The target is a murein hydrolase activator EnvC family protein from Gammaproteobacteria, possibly a single domain of it.

Target sequence: MQPFNASDRTRQGIRIRGRAGQTVTAVGDGQVVYSGGGLTGYGNLIIVKHNDQYLSVYGFNSRLLVAEGDQVKRGQAVAEVGQAVGGGGYLLHFEIRRDGTAVDPLRYLPSRS

Starting antibody Fv, numbered sequentially along each chain: VH: QVQLQHSGGGLEQPGGSLRISCAASGFDVDDGLMSWVRQAPGKGLQWVSTIFRLLGLEHYADSVRGRFTVSRDTSKNMVYLQMNSLRVEDTALYYCVKFSTRSDFWGQGTLVTVSS VL: DIQMTQSPATLSVSPGETVTLSCRASQSVENYLAWYRHKAGQAPMILVSGASTRASGAPARFSGSGYGTEFTLTITSLQSEDFAVYYCLQFVDTPKTFGQGTKVEVK

The predicted pose of the binder on its target:
């Protein structure tokens, strides 16, 4: 897993190892605000808006299962894991953005207590 | 329905400035991957710049970096390309593009001519 | 920068024929490759993205294939609107780069 680094453009999220065709699921309820490619370094990507402050970003997908405008629930399949841009096998690129700024995704995952 | 409407093209002198604009309807430009692509006379397509607010990204081709600035106006749902220090080789038909995996949407283009 | 080289430069064919256009990248672009049709006086139209996924609204007669450095676009049963210039675009790395184009013209 590549660690997050806010000041490094190549580390705006984390990279999670997966398998070919493994399901990528939404981390929370929200609306799909981007479903597509065309952004260098992300591959095919999904962006889900959860509220006025937060979105989640899912990159390196081989297949997109949802479209812009769709409502999704936590745990709903949104994509399938694909090959990472620049090699390294099957990876999910995952970001959390607060007000457009990348933040450490691990701080927004379930508690470590 | 997604539509992109151009404005602001014209004739300028080398070293001058010009702002070209793209008005969007059918989607929010703040939620779109918006780009400028140009075609010089007799040449192929060349990517110029991309702005994507959701990821805080602004990218430029090397040939325009430092001279052109891409921006947006949320209240008017518009994308702009501010072109400073214009050169003759910037003469082209400029397209505003919304890139998407399933389908791209292109404006009709606006002509920018740079000549003495 | 990644160079995209298209071949042939020009292709003269009759309506109804099947043609295959080629695009080669100077280094691997994986499947981050799109194909466009550009008719004179109109904006470019995306036909294929992800090397092989037909774009929404693109006619079924268009199909793409390839991975890494070599890609093809196949057009079956050419229609009158298919006599145009075709571009490939890589979007794996910045700057995004187009090939120089293949002109498909009536024989």
């Amino acid at each position: 897993m590549q660690p997050f680094n806010a000041s490094d453009r190549t580390r705006q999220g984390i990279r999670i190892r997966g398998r070919a065709g493994q399901t990528v699921t939404a981390v929370g309820d929200g609306q799909v605000v981007y479903s597509g490619g065309g952004l260098t370094g992300y591959g095919n990507l999904i962006i889900v808006k959860h509220n006025d402050q937060y979105l989640s970003v899912y990159g390196f997908n081989s297949r997109l299962l949802v479209a812009e405008g769709d409502q999704v629930k936590r745990g709903q399949a949104v994509a399938e894991v694909g090959q990472a841009v620049g090699g390294g096998g099957y990876l999910l690129h995952f970001e959390i953005r607060r007000d457009g700024t990348a933040v450490d995704p691990l701080r927004y995952l379930p508690s470590r207590s | 329905q997604v539509q992109l409407q151009h404005s602001g093209g014209g004739l300028e002198q080398p070293g001058g400035s010009l702002r070209i604009s793209c008005a969007a309807s059918g989607f929010d430009v703040d939620d779109g991957l918006m780009s400028w692509v140009r075609q010089a006379p007799g040449k192929g397509l060349q990517w110029v710049s991309t702005i994507f607010r959701l990821l805080g990204l602004e990218h430029y081709a090397d040939s325009v970096r430092g001279r052109f600035t891409v921006s947006r106006d949320t209240s008017k749902n518009m994308v702009y390309l501010q072109m400073n220090s214009l050169r003759v080789e910037d003469t082209a038909l400029y397209y505003c593009v919304k890139f998407s995996t399933r389908s791209d949407f292109w404006g009709q283009g606006t002509l920018v001519t740079v000549s003495s | 920068d990644i160079q995209m080289t298209q071949s042939p430069a020009t292709l003269s064919v009759s309506p109804g024929e099947t043609v295959t256009l080629s695009c080669r990248a100077s280094q691997s672009v994986e499947n981050y490759l799109a194909w466009y049709r550009h008719k004179a006086g109109q904006a470019p139209m995306i036909l294929v993205s992800g090397a092989s996924t037909r774009a929404s609204g693109a006619p079924a007669r268009f199909s793409g294939s390839g991975y890494g450095t070599e890609f093809t676009l196949t057009i079956t049963s050419l229609q009158s609107e298919d006599f145009a210039v075709y571009y490939c675009l890589q979007f794996v790395d910045t700057p995004k780069t187009f090939g120089q184009g293949t002109k498909v013209e009536v024989k």

All structures and binding changes here are computed predictions, not laboratory measurements.

## Round 1: light-chain 91

What does light-chain F91W do in CDR-L3? It is predicted to boost binding and becomes the parent sequence. Phenylalanine lies against target G37 and G38, and tryptophan also reaches G43. Glycines leave the backbone exposed, which probably suits a broad, flat ring.

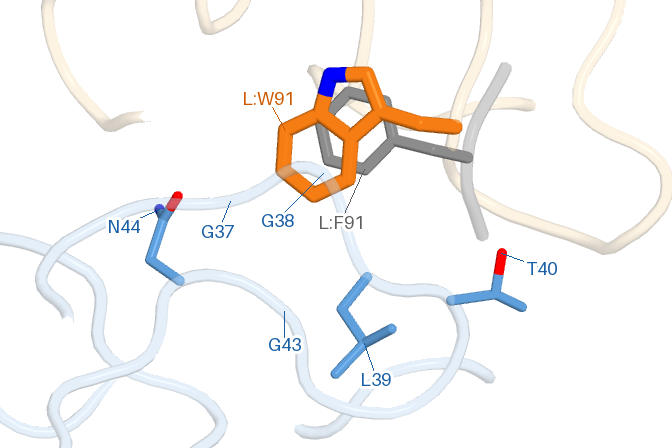
Light-chain F91W near target G37, G38 and G43, with the old side chain gray, the new one orange and the target blue. Dashes in these pictures mark polar contacts in a single prediction; only those that persist from model to model count as bonds in the text.

## Round 2: heavy-chain 53

How does heavy-chain R53G fare in CDR-H2? It ranks worse, so arginine stays. Neither residue touches the target steadily. Elsewhere, heavy-chain T101 loses its packing against target G36, while light-chain K96 settles against target G38. Glycine may loosen the loop, but the contacts offer no direct explanation.

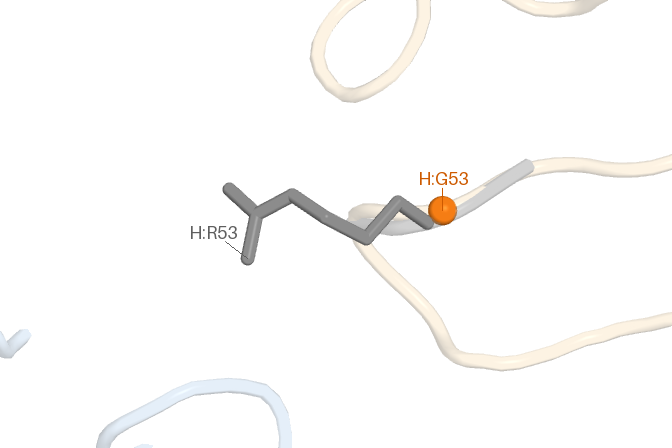
Heavy-chain R53G, with no target residue near enough to draw.

## Round 3: both chains

What happens when heavy-chain G56L joins light-chain Y32R/T94Y? The combination ranks far worse and is dropped. The leucine, in CDR-H2, reaches target G100. However, the arginine in CDR-L1 keeps only target G43, losing V85, and the tyrosine in CDR-L3 gives up threonine's hydrogen bond to target T40. Light-chain W91 also leaves target G43. No single edit can be blamed.

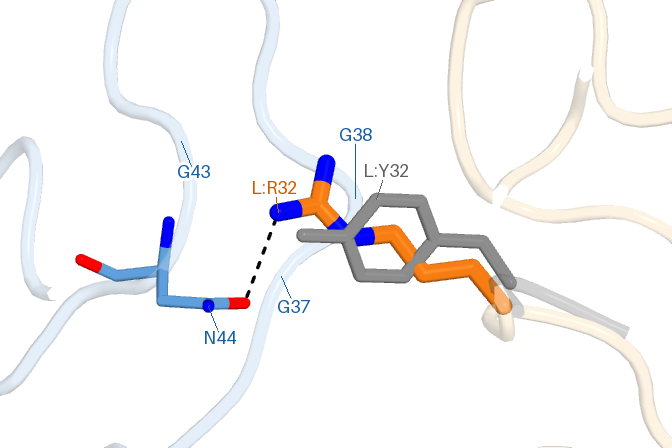
Light-chain Y32R near target G37, G38, G43 and N44, with the old binder laid onto the new pose.

## Round 4: heavy-chain 52

What follows from heavy-chain F52L in CDR-H2? The edit is predicted to diminish binding and is discarded. Phenylalanine rests on target Y34, L39 and I47, whereas leucine only grazes the latter two. The pose shifts, adding a salt bridge from heavy-chain D31 to target K49 but breaking heavy-chain L55's backbone hydrogen bond to target R97. Leucine seems too small for this hydrophobic patch.

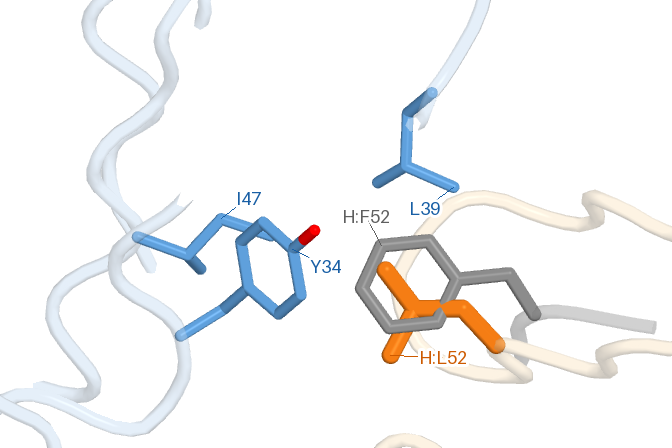
Heavy-chain F52L beside target Y34, L39 and I47.

## Round 5: aromatic side chains

How do heavy-chain F52W/L55W and light-chain Y32F fare together? They rank worse, and the parent sequence stands. On the target, position 52 loses L39, position 55 adds L39 and V57 but forfeits its hydrogen bond to R97, and position 32 trades G43 and V85 for G37 and N44. The pose shifts, perhaps to accommodate the bulkier rings, though the edits' effects cannot be separated.

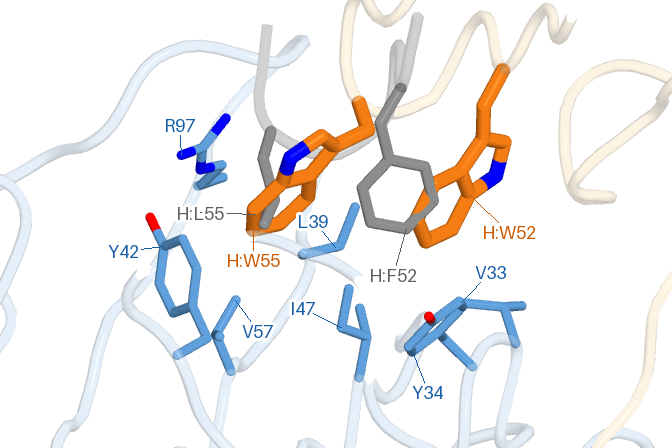
Heavy-chain F52W/L55W near target Y34, L39, Y42, I47 and R97.

## Round 6: heavy-chain 54

What does a ring bring to CDR-H2 in heavy-chain L54F? It is predicted to diminish binding, so leucine remains. Leucine nestles among target V33, I47 and L55, while phenylalanine misses I47. Both are hydrophobic, so shape is the likelier cause.

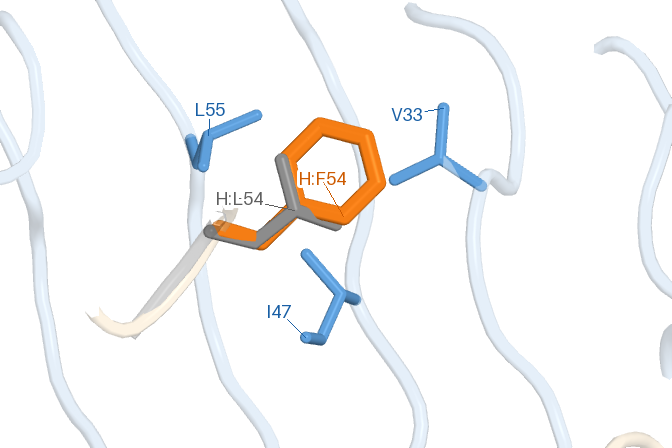
Heavy-chain L54F beside target V33, I47 and L55.

## Round 7: three loops

What comes of heavy-chain L54I/S100R with light-chain W91Q? This set ranks worse and is not kept. Isoleucine loses target V33. Arginine, in CDR-H3, hydrogen-bonds to the backbone of target E68, and glutamine replaces tryptophan's broad contact with a backbone hydrogen bond to target G38. The pose moves, and heavy-chain L55 parts from target R97. The new polar contacts apparently do not repay these losses.

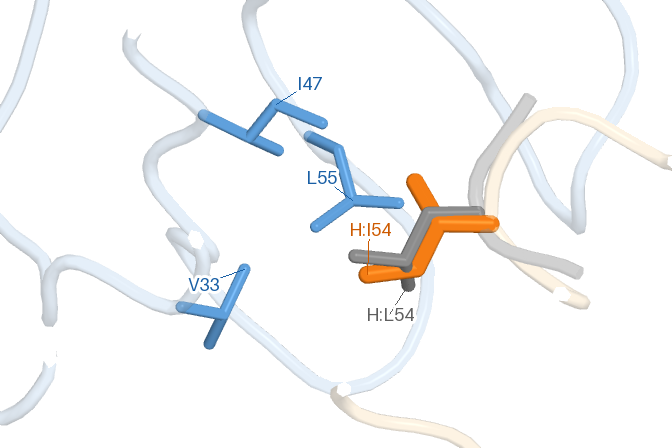
Heavy-chain L54I beside target V33, I47 and L55.

## Round 8: light-chain 96

How does CDR-L3 respond to light-chain K96G? The design ranks far worse and is set aside. Lysine hydrogen-bonds to the backbone of target G38, but the glycine variant cannot be placed reliably on the target. The lost bond or a floppier loop could contribute, and there are no dependable contacts to decide between them.

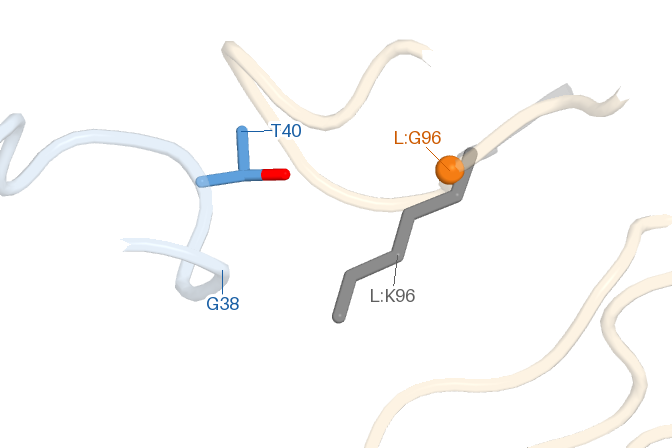
Light-chain K96G near target G38 and T40, with the variant laid onto the earlier design's pose.

## Round 9: light-chain 91

What about tyrosine, through light-chain W91Y? Predicted binding diminishes, and tryptophan stays. Tyrosine retains target G38 but loses G37 and G43. As with the original phenylalanine, a single ring seems to cover too little of this loop.

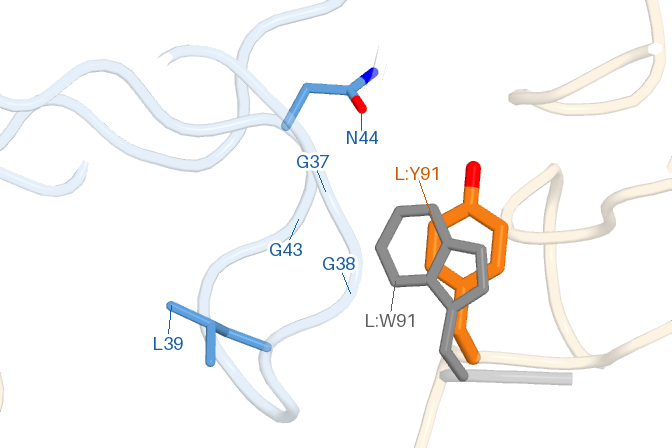
Light-chain W91Y near target G37, G38 and G43.

## Round 10: light-chain 92

What does light-chain V92Y change next door? The ranking is about level, and the edit is not adopted. Valine only brushes target T40, G41 and V85, while tyrosine leans on V85 and hydrogen-bonds to the G86 backbone. Heavy-chain T101 meanwhile loses its packing against target G36, which may offset the gain.

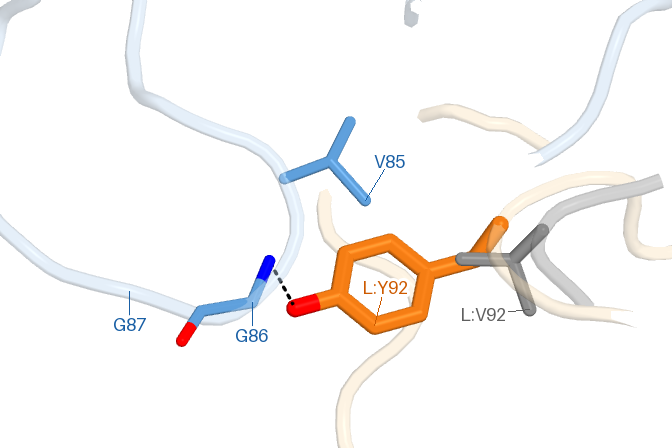
Light-chain V92Y near target V85, G86 and G87.

## Round 11: both chains

Where do heavy-chain L33V/G56R and light-chain W91H lead? Together they rank worse, leaving the parent sequence in place. Valine, in CDR-H1, preserves contact with target Y34 and L39. Arginine reaches target G100 and hydrogen-bonds to target T101 and the D99 backbone. Histidine holds only target G37, and heavy-chain L54 slips off target I47. The smaller ring at 91 is a plausible culprit, but it is not tested alone.

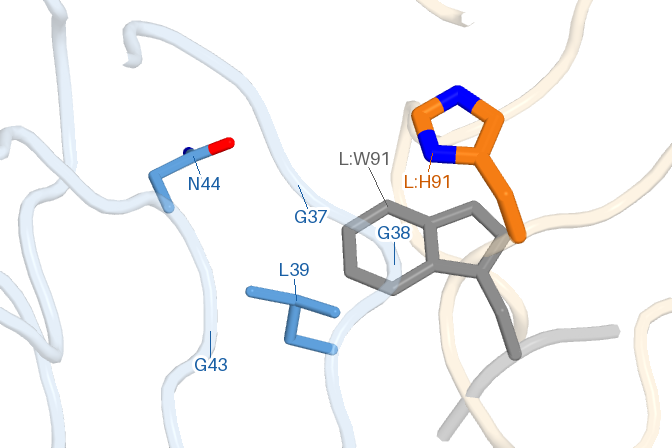
Light-chain W91H near target G37, G38 and G43.

## Round 12: CDR-H3 and CDR-L3

What results from heavy-chain S100N/T101Q with light-chain K96A? The combination is predicted to boost binding greatly and becomes the parent sequence. Where serine hardly met target S35, asparagine hydrogen-bonds to the S35 backbone and to E68, and its own backbone bonds with that of G37. Glutamine rests against target G37, surrendering threonine's hydrogen bond to G36.

Alanine drops the bond to target G38, so lysine is dispensable in this setting. Heavy-chain R102 gains a hydrogen bond to target S35, and light-chain V92 pairs backbones with target G41. This network probably drives the gain, although the three edits share the credit.

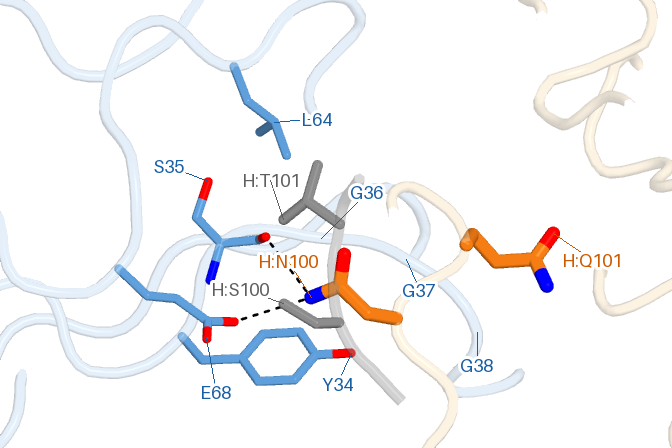
Heavy-chain S100N/T101Q near target S35, G36, G37 and E68.

## Round 13: light-chain 93

What does the longer acid of light-chain D93E do in CDR-L3? Predicted binding is essentially unchanged, and aspartate stays. Either residue merely skims target T40, so length seems to matter little, even though heavy-chain Q101 picks up contact with target G38.

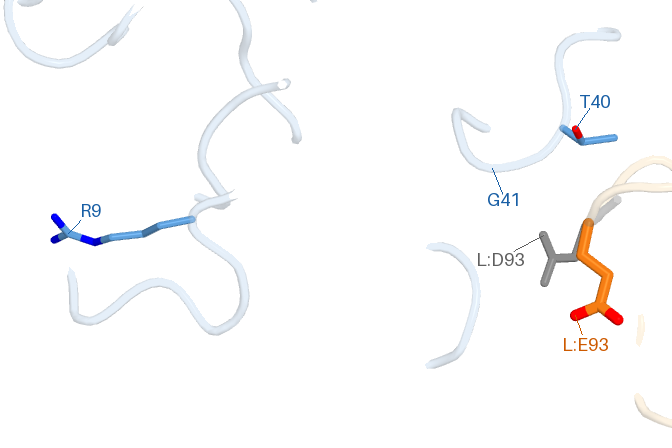
Light-chain D93E near target R9, T40 and G41.

## Round 14: heavy-chain 100

How does a hydrophobic side chain fare in heavy-chain N100I? It ranks far worse and is discarded. The hydrogen bonds to target S35, G37 and E68 disappear, leaving only glancing contact. Heavy-chain R102 also loses target S35, and heavy-chain Q101 moves from target G37 to L64. Asparagine's amide can both donate and accept hydrogen bonds, and it appears to organize this loop.

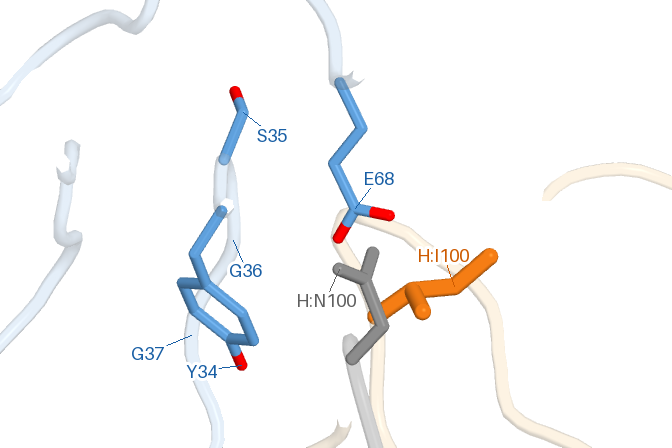
Heavy-chain N100I near target S35, G36, G37 and E68.

## Round 15: light-chain 32

What happens when light-chain Y32F is made alone? Removing the hydroxyl is predicted to diminish binding sharply, so tyrosine stays. The ring keeps target G43 but loses V85, and heavy-chain L33 leaves target G38. The hydroxyl may help seat the ring, but it shows no hydrogen bond to the target in the parent sequence, so the size of the drop is not fully explained.

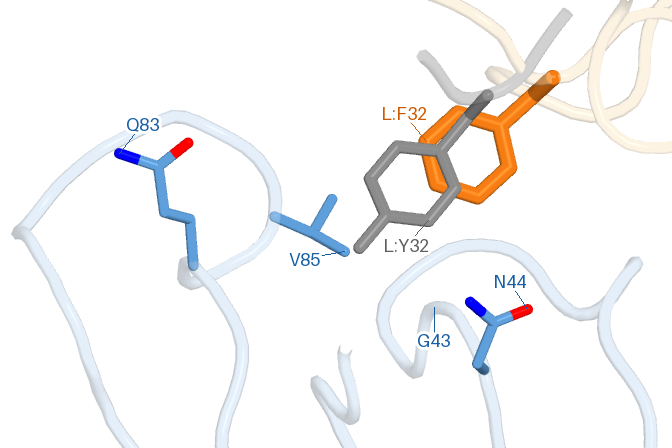
Light-chain Y32F near target G43, N44, Q83 and V85.

## Round 16: light-chain 94

What is the effect of trimming a methyl group with light-chain T94S? The design ranks about the same, and threonine is retained. Its hydrogen bond to target T40 fades to a light touch with serine, suggesting that this bond contributes little.

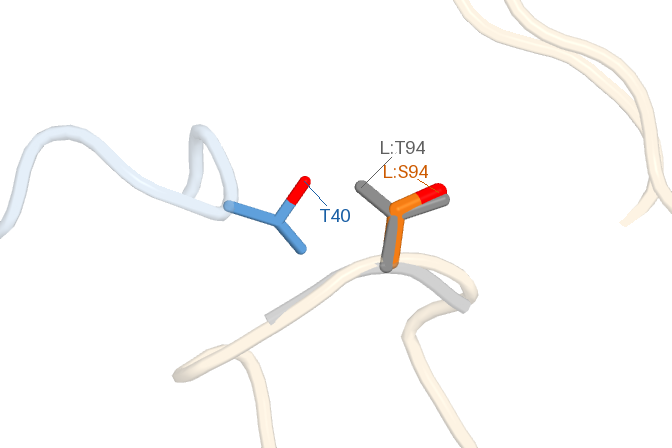
Light-chain T94S beside target T40.

## What the target wants

The best design comes from round 12 and carries heavy-chain S100N/T101Q and light-chain F91W/K96A. It ranks far better than the start, with a confidently modelled interface.

Final sequence: VH: QVQLQHSGGGLEQPGGSLRISCAASGFDVDDGLMSWVRQAPGKGLQWVSTIFRLLGLEHYADSVRGRFTVSRDTSKNMVYLQMNSLRVEDTALYYCVKFNQRSDFWGQGTLVTVSS VL: DIQMTQSPATLSVSPGETVTLSCRASQSVENYLAWYRHKAGQAPMILVSGASTRASGAPARFSGSGYGTEFTLTITSLQSEDFAVYYCLQWVDTPATFGQGTKVEVK

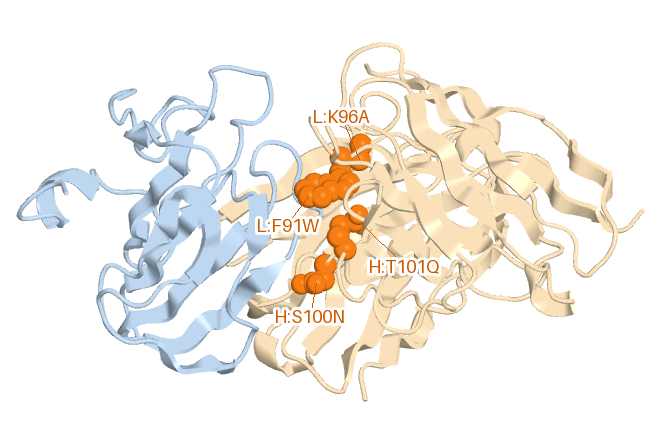
The final complex, with the target pale blue, the binder pale orange and the changed side chains as orange spheres.

On the hydrophobic surface formed by target Y34, L39, Y42, I47, L55 and V57, the predictions favor closely fitted nonpolar side chains. Heavy-chain F52 and L54 outrank their single replacements, with heavy-chain L33, L55 and L57 completing the cover.

Around target S35, G37 and E68, they favor a compact hydrogen-bonding side chain, heavy-chain N100, flanked by Q101 and R102. The target's glycine-rich loop is best matched by the broad ring of light-chain W91, with light-chain Y32 spanning target G43 and V85. Light-chain 92, 93 and 94 tolerate the single edits tried.

The predictions argue against smaller rings at light-chain 91, phenylalanine at light-chain 32, isoleucine at heavy-chain 100, and glycine at heavy-chain 53 or light-chain 96. They also give little reward for new peripheral contacts that come at the expense of central ones.